# A nanobody against DSBA oxidoreductase, one substitution at a time

A tryptophan on a helix marked the site on DSBA oxidoreductase from Pseudomonadota, the target of this 122-residue nanobody.

Target sequence: MKTPNRVDSHKLKPATVNPDPVLTPDEATDHIIGPASATVSIIEYGDFECLLCGQAHAAIKIILNHFGERVRFAFRHYPQVEAHLHAELAAEAAEAAGAQGYFWPFYEVLFEHQEHLKEKHLRQYALQIGLDLERYDYEMNDHVYLQRVQEHAEGGRHLGIRVTPTFYVNGTLTDVSFGLQHLEKSVEQALRVA

Starting nanobody: EVQLVESGGGLVQPGGSLTLSCAASGFPLKFYDMAWYRQAPGKKRELVAGILQLNRRTYMDSVKGRFTISRDNAKNSVYLQMNSLRAEDTAVYYCAAQRPGSEFREDTFEYWGQGTLVTVSS

The predicted pose of the binder on its target:
């Protein structure tokens, strides 16, 4: 029995972007919640002082709860330093917390308190969570994580990001300018083709 | 001093319902991954349900659709709502806490309660 003689699908070239590693969550370097086996990955480039990023935080929690183990989420820094006075230092503090195993608790506290992101507030959150404050103070004073924060932001600029939040769902840019409900729809669509 | 105290266990008939509570003191439980484990006589302790950061929840297969884990940060408590109870659910139930981001293995949990007994019997 002959198979149809059609164009071999592995030779079709969908709109292939450069194999840029920033389009896929990296288990070694990204803060990821959800299993490595998830068929849909969400990457957010975000800013802790950005109000829409605070709203996106609520939407992400709903999405993760709704879709369970099929979805994973990575948050990357894109502090809009010209518009947001405290965003870069807040990102540094989240990284300092992450180095002690508490990135996601610190991430949540920052979005819960977006109007209180001064250095003294960040330190209060570190105390509240139970971080080693001597280590936290040393790392914050020496800006140990600033380069990592800036590398995330430069990766975002390389991708053409100009606003936060910016989302990629399985490497595809998801436009949320007309509402965060489009993020959930994009995830549903990605789950259907995965 | 860190402490986890379970309550709400008891005797219940098959098909019945029970709510377990776990009150934490000495730490704010919202910053931890929380779990319920159970141990029946002569068996190994097994994960029943967990609640992770960003409200992510996990359940063992035999309890999916029957049990619900939840957290009340204002009361510093985690709960296990158990519905449609079966004889096989008879066990001592333990509340446990671990630092976020660890795999859900028994050896990654730093804090354990003393347990509360659930008996499902006609």

All structures and outcomes here were computed from predicted interfaces, not measured. Numbering runs sequentially along each chain rather than by an antibody scheme. Each variant was compared with its parent, the best design so far.

At the start, CDR2 residues Gln53 and Leu54 lay against that tryptophan, target Trp104. Phe31 of CDR1 and Pro100 of CDR3 met neighbouring target Pro105, while Arg99 of CDR3 reached target Tyr102.

## 1. Asn55Gly

Asn55Gly was predicted to come out far behind the parent. Asn55, in CDR2, had only grazed target Lys61 and Asn65, yet with glycine the nanobody could not be placed reliably. Such faint contacts did not explain the loss, though glycine may have loosened this version of the loop.

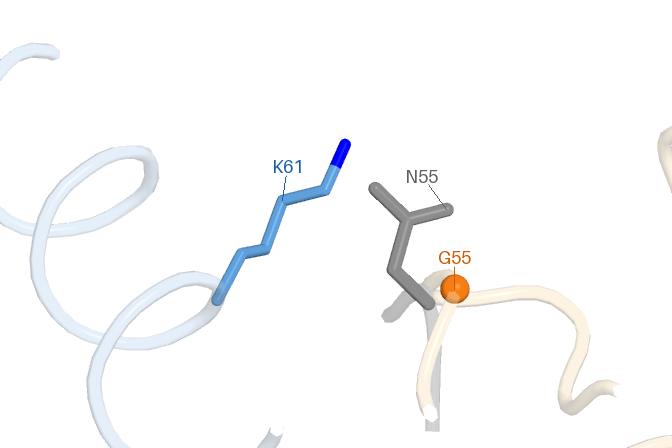
Asn55Gly beside target Lys61, with the old side chain in gray, the new residue in orange and the target in blue. Each close-up shows one of several predicted models, with close polar atoms joined by dashes; the text goes by what most predictions agree on, which may be fewer bonds.

## 2. Leu54Ile

In the model, Leu54Ile seemed highly unfavorable to binding. Leu54 of CDR2 had nestled among target Ile33, Lys61, Leu64, Trp104, Tyr107 and Glu108, whereas the variant found no dependable binding position. Isoleucine is just as large and hydrophobic but branches nearer the backbone, so this pocket probably selected for shape.

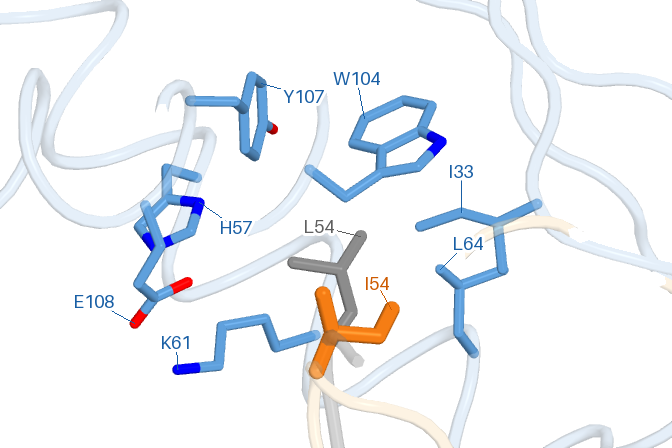
Leu54Ile among target Ile33, Leu64, Trp104 and Tyr107.

## 3. Arg56Asn

Given Arg56Asn, the model expected improved binding, and this variant became the parent. In CDR2, arginine had skimmed target Gly34, Pro35, Gly68, Glu69 and Val71, while asparagine settled against target Leu64.

Elsewhere, binder Leu52 gained contact with target Ile33, binder Gln53 hydrogen-bonded to target Glu108, and framework Lys64 formed a salt bridge with target Glu69. Binder Phe31 and Pro100 lost touch with target Val109 and Tyr102, respectively. The shorter side chain may have let CDR2 seat more closely.

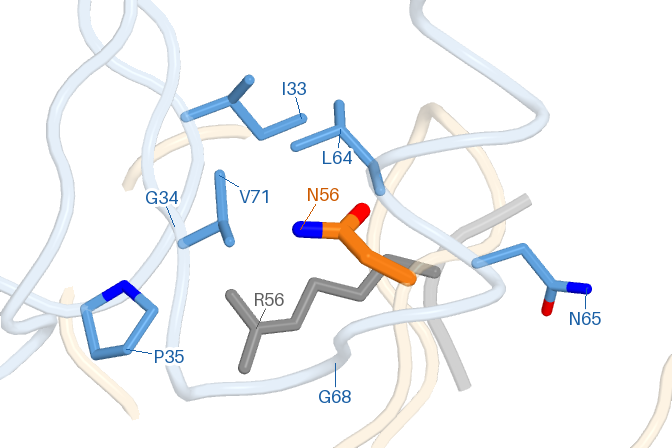
Arg56Asn with target Gly34, Pro35, Leu64, Gly68 and Val71.

## 4. Arg57Thr

Against the parent, Arg57Thr roughly tied on predicted affinity and was not kept. This CDR2 position exchanged a hydrogen bond to target Asn65 for a backbone-to-backbone bond with target Glu69, and binder Asn55 picked up a backbone bond to target Asn65. Binder Pro100 traded target Trp104 for Tyr102, which lost its contacts with binder Tyr32. The gains and losses apparently cancelled.

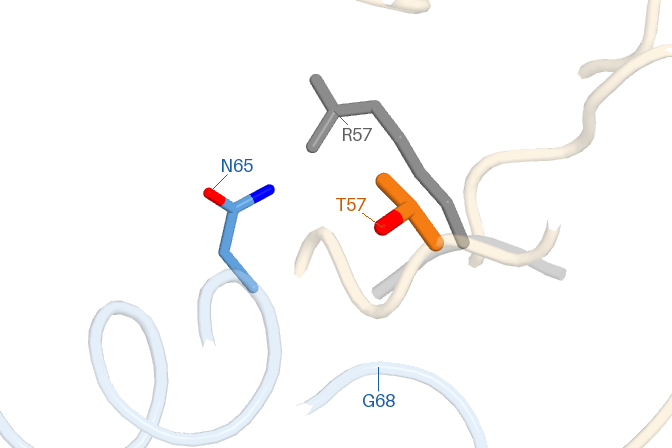
Arg57Thr near target Asn65 and Gly68.

## 5. Leu54Trp

As for Leu54Trp, the nanobody was predicted to bind more loosely than the parent. Tryptophan retained leucine's partners, reached target His57 and Phe73, and hydrogen-bonded to target Glu108. Over in CDR3, however, Arg99 lost its hydrogen bond to target Tyr102. The bulky ring may have shifted the whole nanobody, again suggesting a pocket suited to leucine's shape.

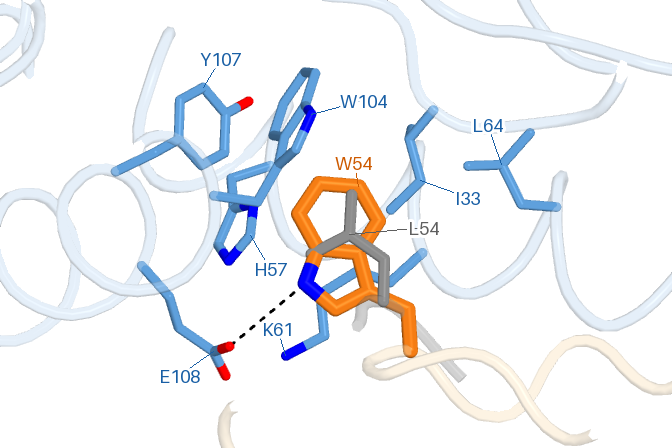
Leu54Trp among target Ile33, His57, Trp104, Tyr107 and Glu108.

## 6. Phe31Ile

With Phe31Ile in place, the modelled binder appeared to underperform the parent by a wide margin. The CDR1 phenylalanine had rested on target Pro105, Gln128 and Ile129, and no trustworthy complex emerged with isoleucine. Aromatic rings stack well on proline, so hydrophobicity without a flat face was probably insufficient.

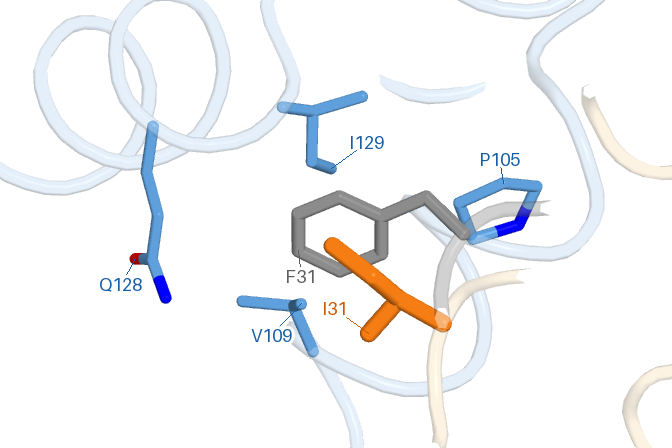
Phe31Ile facing target Pro105, Val109, Gln128 and Ile129.

## 7. Phe31Ser

Phe31Ser was expected to finish far behind the parent. The ring that had covered target Pro105, Gln128 and Ile129 was gone, and the nanobody's placement became uncertain. Small, polar serine offers little to a largely nonpolar surface. Both substitutions here pointed to a need for the aromatic ring.

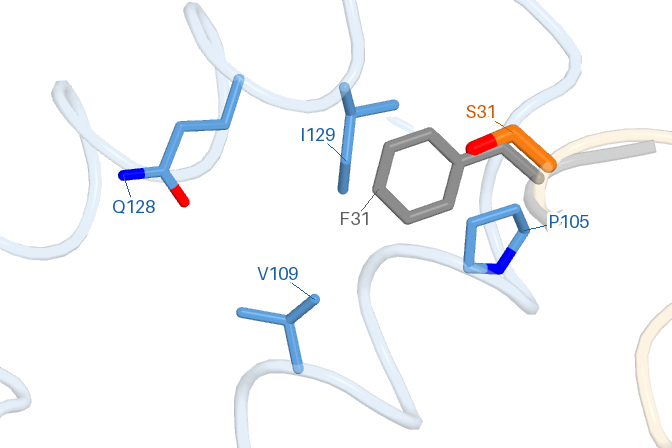
Phe31Ser facing target Pro105, Val109, Gln128 and Ile129.

## 8. Lys30Tyr

Placed in the parent, Lys30Tyr seemed strongly unfavorable to predicted binding. Lys30 of CDR1 had only brushed target Gln128, but the variant had no convincing docked arrangement. That slight contact did not account for so large an effect.

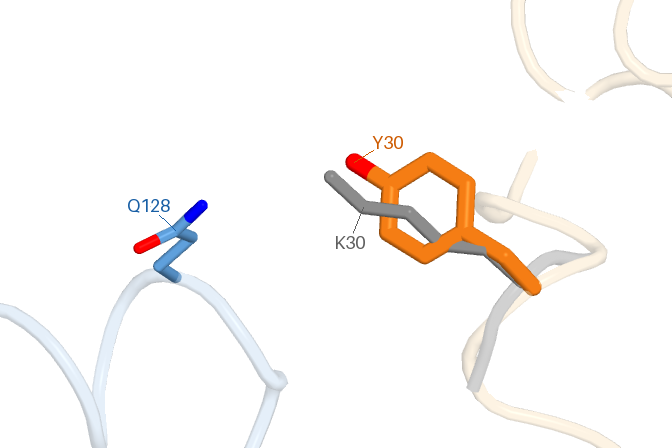
Lys30Tyr near target Gln128, with the variant laid onto the parent's pose.

## 9. Tyr59Lys

For Tyr59Lys, the model expected greatly diminished binding. Old and new side chains at this CDR2 position both made marginal contact with target Glu69. The losses lay along the loop, where binder Gln53 left target Trp104, binder Leu54 left target Leu64, and binder Arg57 lost its hydrogen bond to target Asn65. Tyrosine may therefore have supported the conformation of CDR2.

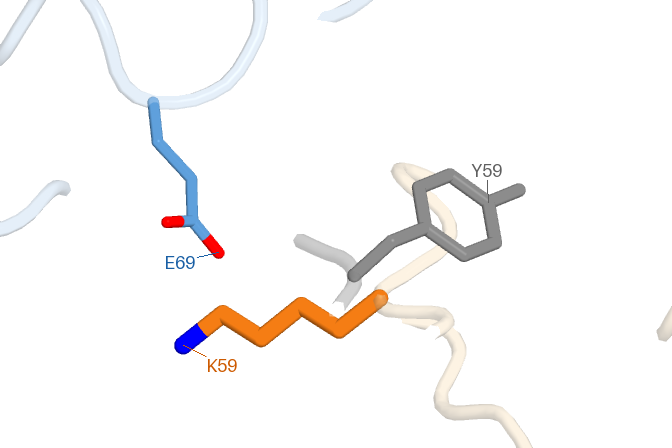
Tyr59Lys beside target Glu69.

## 10. Arg99Asn

The Arg99Asn variant lost heavily to the parent on computed affinity. Arg99 of CDR3 had lain along target Tyr102, hydrogen-bonding both to it and to the backbone of target Gln100. With asparagine, no binding mode could be assigned with confidence. Its amide can donate hydrogen bonds too, but probably lacked the reach.

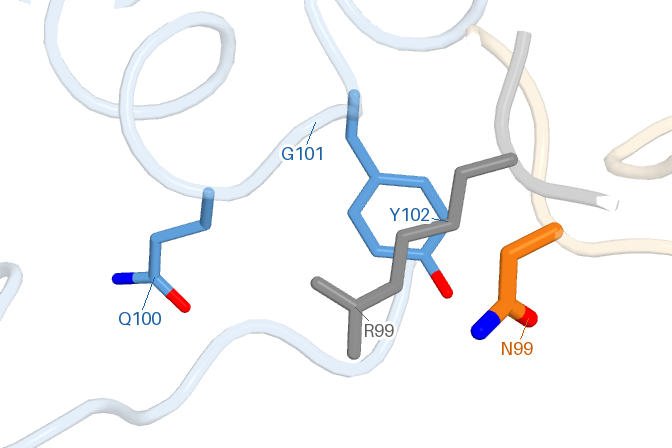
Arg99Asn with target Gln100, Gly101 and Tyr102.

## 11. Asn55Gly

On the parent carrying Arg56Asn, Asn55Gly was predicted to bind the target more tightly, and it was carried forward. Asparagine and glycine alike only grazed target Asn65. The one new feature, binder Glu103 near like-charged target Glu27, did not explain a gain.

The same substitution had fared very badly in the starting nanobody, which differed only at position 56. Glycine permits backbone angles that other residues resist, and that freedom may have helped only once its neighbour had reseated CDR2.

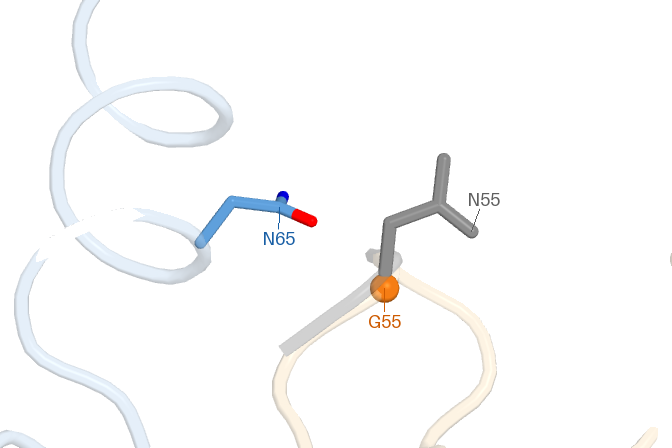
Asn55Gly beside target Asn65.

## 12. Ser102Thr

With Ser102Thr, the binder appeared to roughly match the parent in predicted binding, and serine stayed. The CDR3 serine had hydrogen-bonded to target Glu27 and leaned on target Ile32, whereas threonine made no lasting contact. Those interactions presumably contributed little.

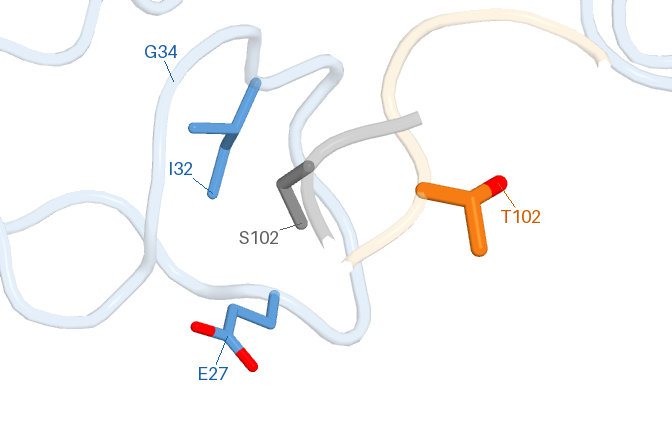
Binder Ser102Thr near target Glu27, Ile32 and Gly34.

## 13. Arg99Tyr

The prediction put Arg99Tyr far behind the parent. Tyrosine still lay against target Tyr102, but lacked arginine's hydrogen bonds to that residue and the target Gln100 backbone, as well as its contact with target Gly101. Binder Pro100 also left target Trp104. Together with Arg99Asn, this suggested that the position needed both arginine's long reach and its hydrogen-bond donors.

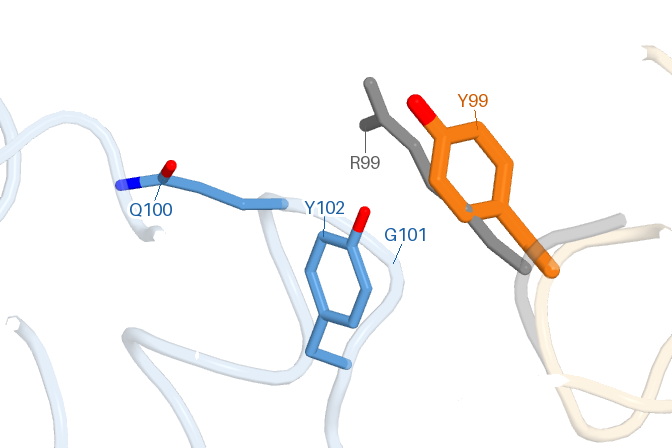
Arg99Tyr with target Gln100, Gly101 and Tyr102.

## 14. Tyr32His

Tyr32His seemed largely inconsequential for modelled binding and was not adopted. Like tyrosine, histidine at this CDR1 position rested on target Tyr102 and hydrogen-bonded to it, so either polar ring apparently served. In CDR3, Pro100, Ser102 and Glu103 gained contacts with target Tyr102, Gly34 and Pro35, respectively, while binder Arg99 lost target Gly101.

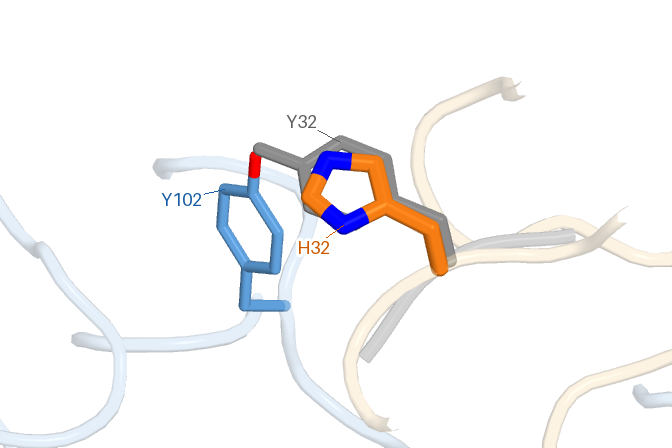
Binder Tyr32His against target Tyr102.

## 15. Leu52Tyr

Given Leu52Tyr, the model expected better binding than the parent's, and the substitution was kept. Leucine at this CDR2 position had contacted only target Ile33, whereas tyrosine extended across target Ile33, Gly34 and Pro35. Its broad ring probably suited the exposed backbone and proline of this loop.

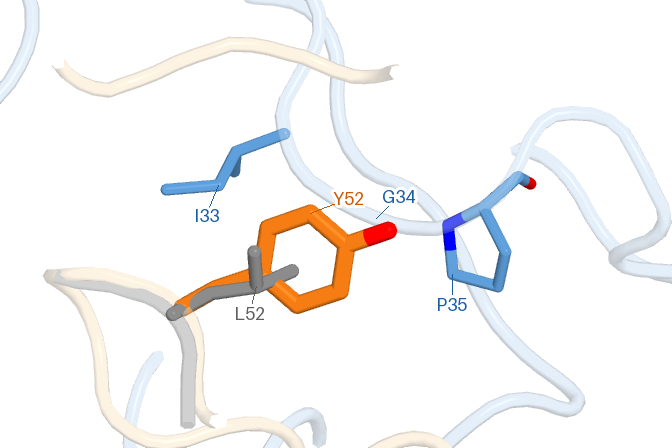
Leu52Tyr along target Ile33, Gly34 and Pro35.

## What the target wanted from a binder

The best design was Leu52Tyr/Asn55Gly/Arg56Asn, with every change in CDR2. It was predicted to bind far better than the starting nanobody, and its interface was modelled with confidence.

Final sequence: EVQLVESGGGLVQPGGSLTLSCAASGFPLKFYDMAWYRQAPGKKRELVAGIYQLGNRTYMDSVKGRFTISRDNAKNSVYLQMNSLRAEDTAVYYCAAQRPGSEFREDTFEYWGQGTLVTVSS

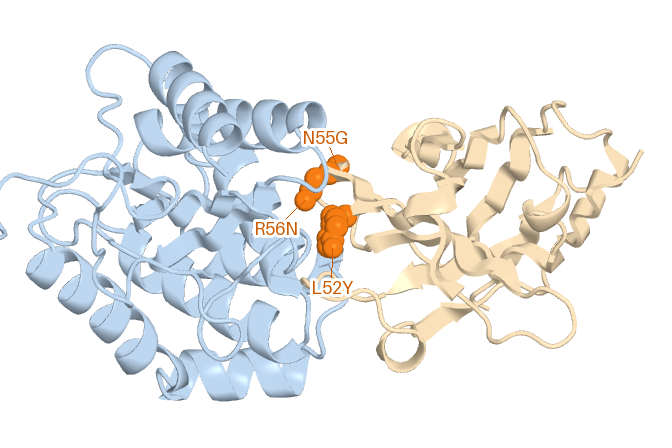
The final complex, with the target in pale blue, the nanobody in pale orange and Leu52Tyr/Asn55Gly/Arg56Asn as orange spheres.

The predictions favored an anchor in each binder loop: aromatic Phe31 on target Pro105 and Ile129, snugly fitting Leu54 in the pocket beside target Trp104, and long, hydrogen-bonding Arg99 at target Gln100 and Tyr102. Around these, they favored a broad ring at binder position 52, compact asparagine at 56, and glycine at 55 only alongside that asparagine. Binder positions 32, 57 and 102 tolerated the replacements tried.

They disfavored removing the binder's ring at 31, early branching or extra bulk at 54, and either a short amide or a ring at 99. Lys30Tyr and Tyr59Lys were also best avoided, since slight contact with the target did not make a position safe to change.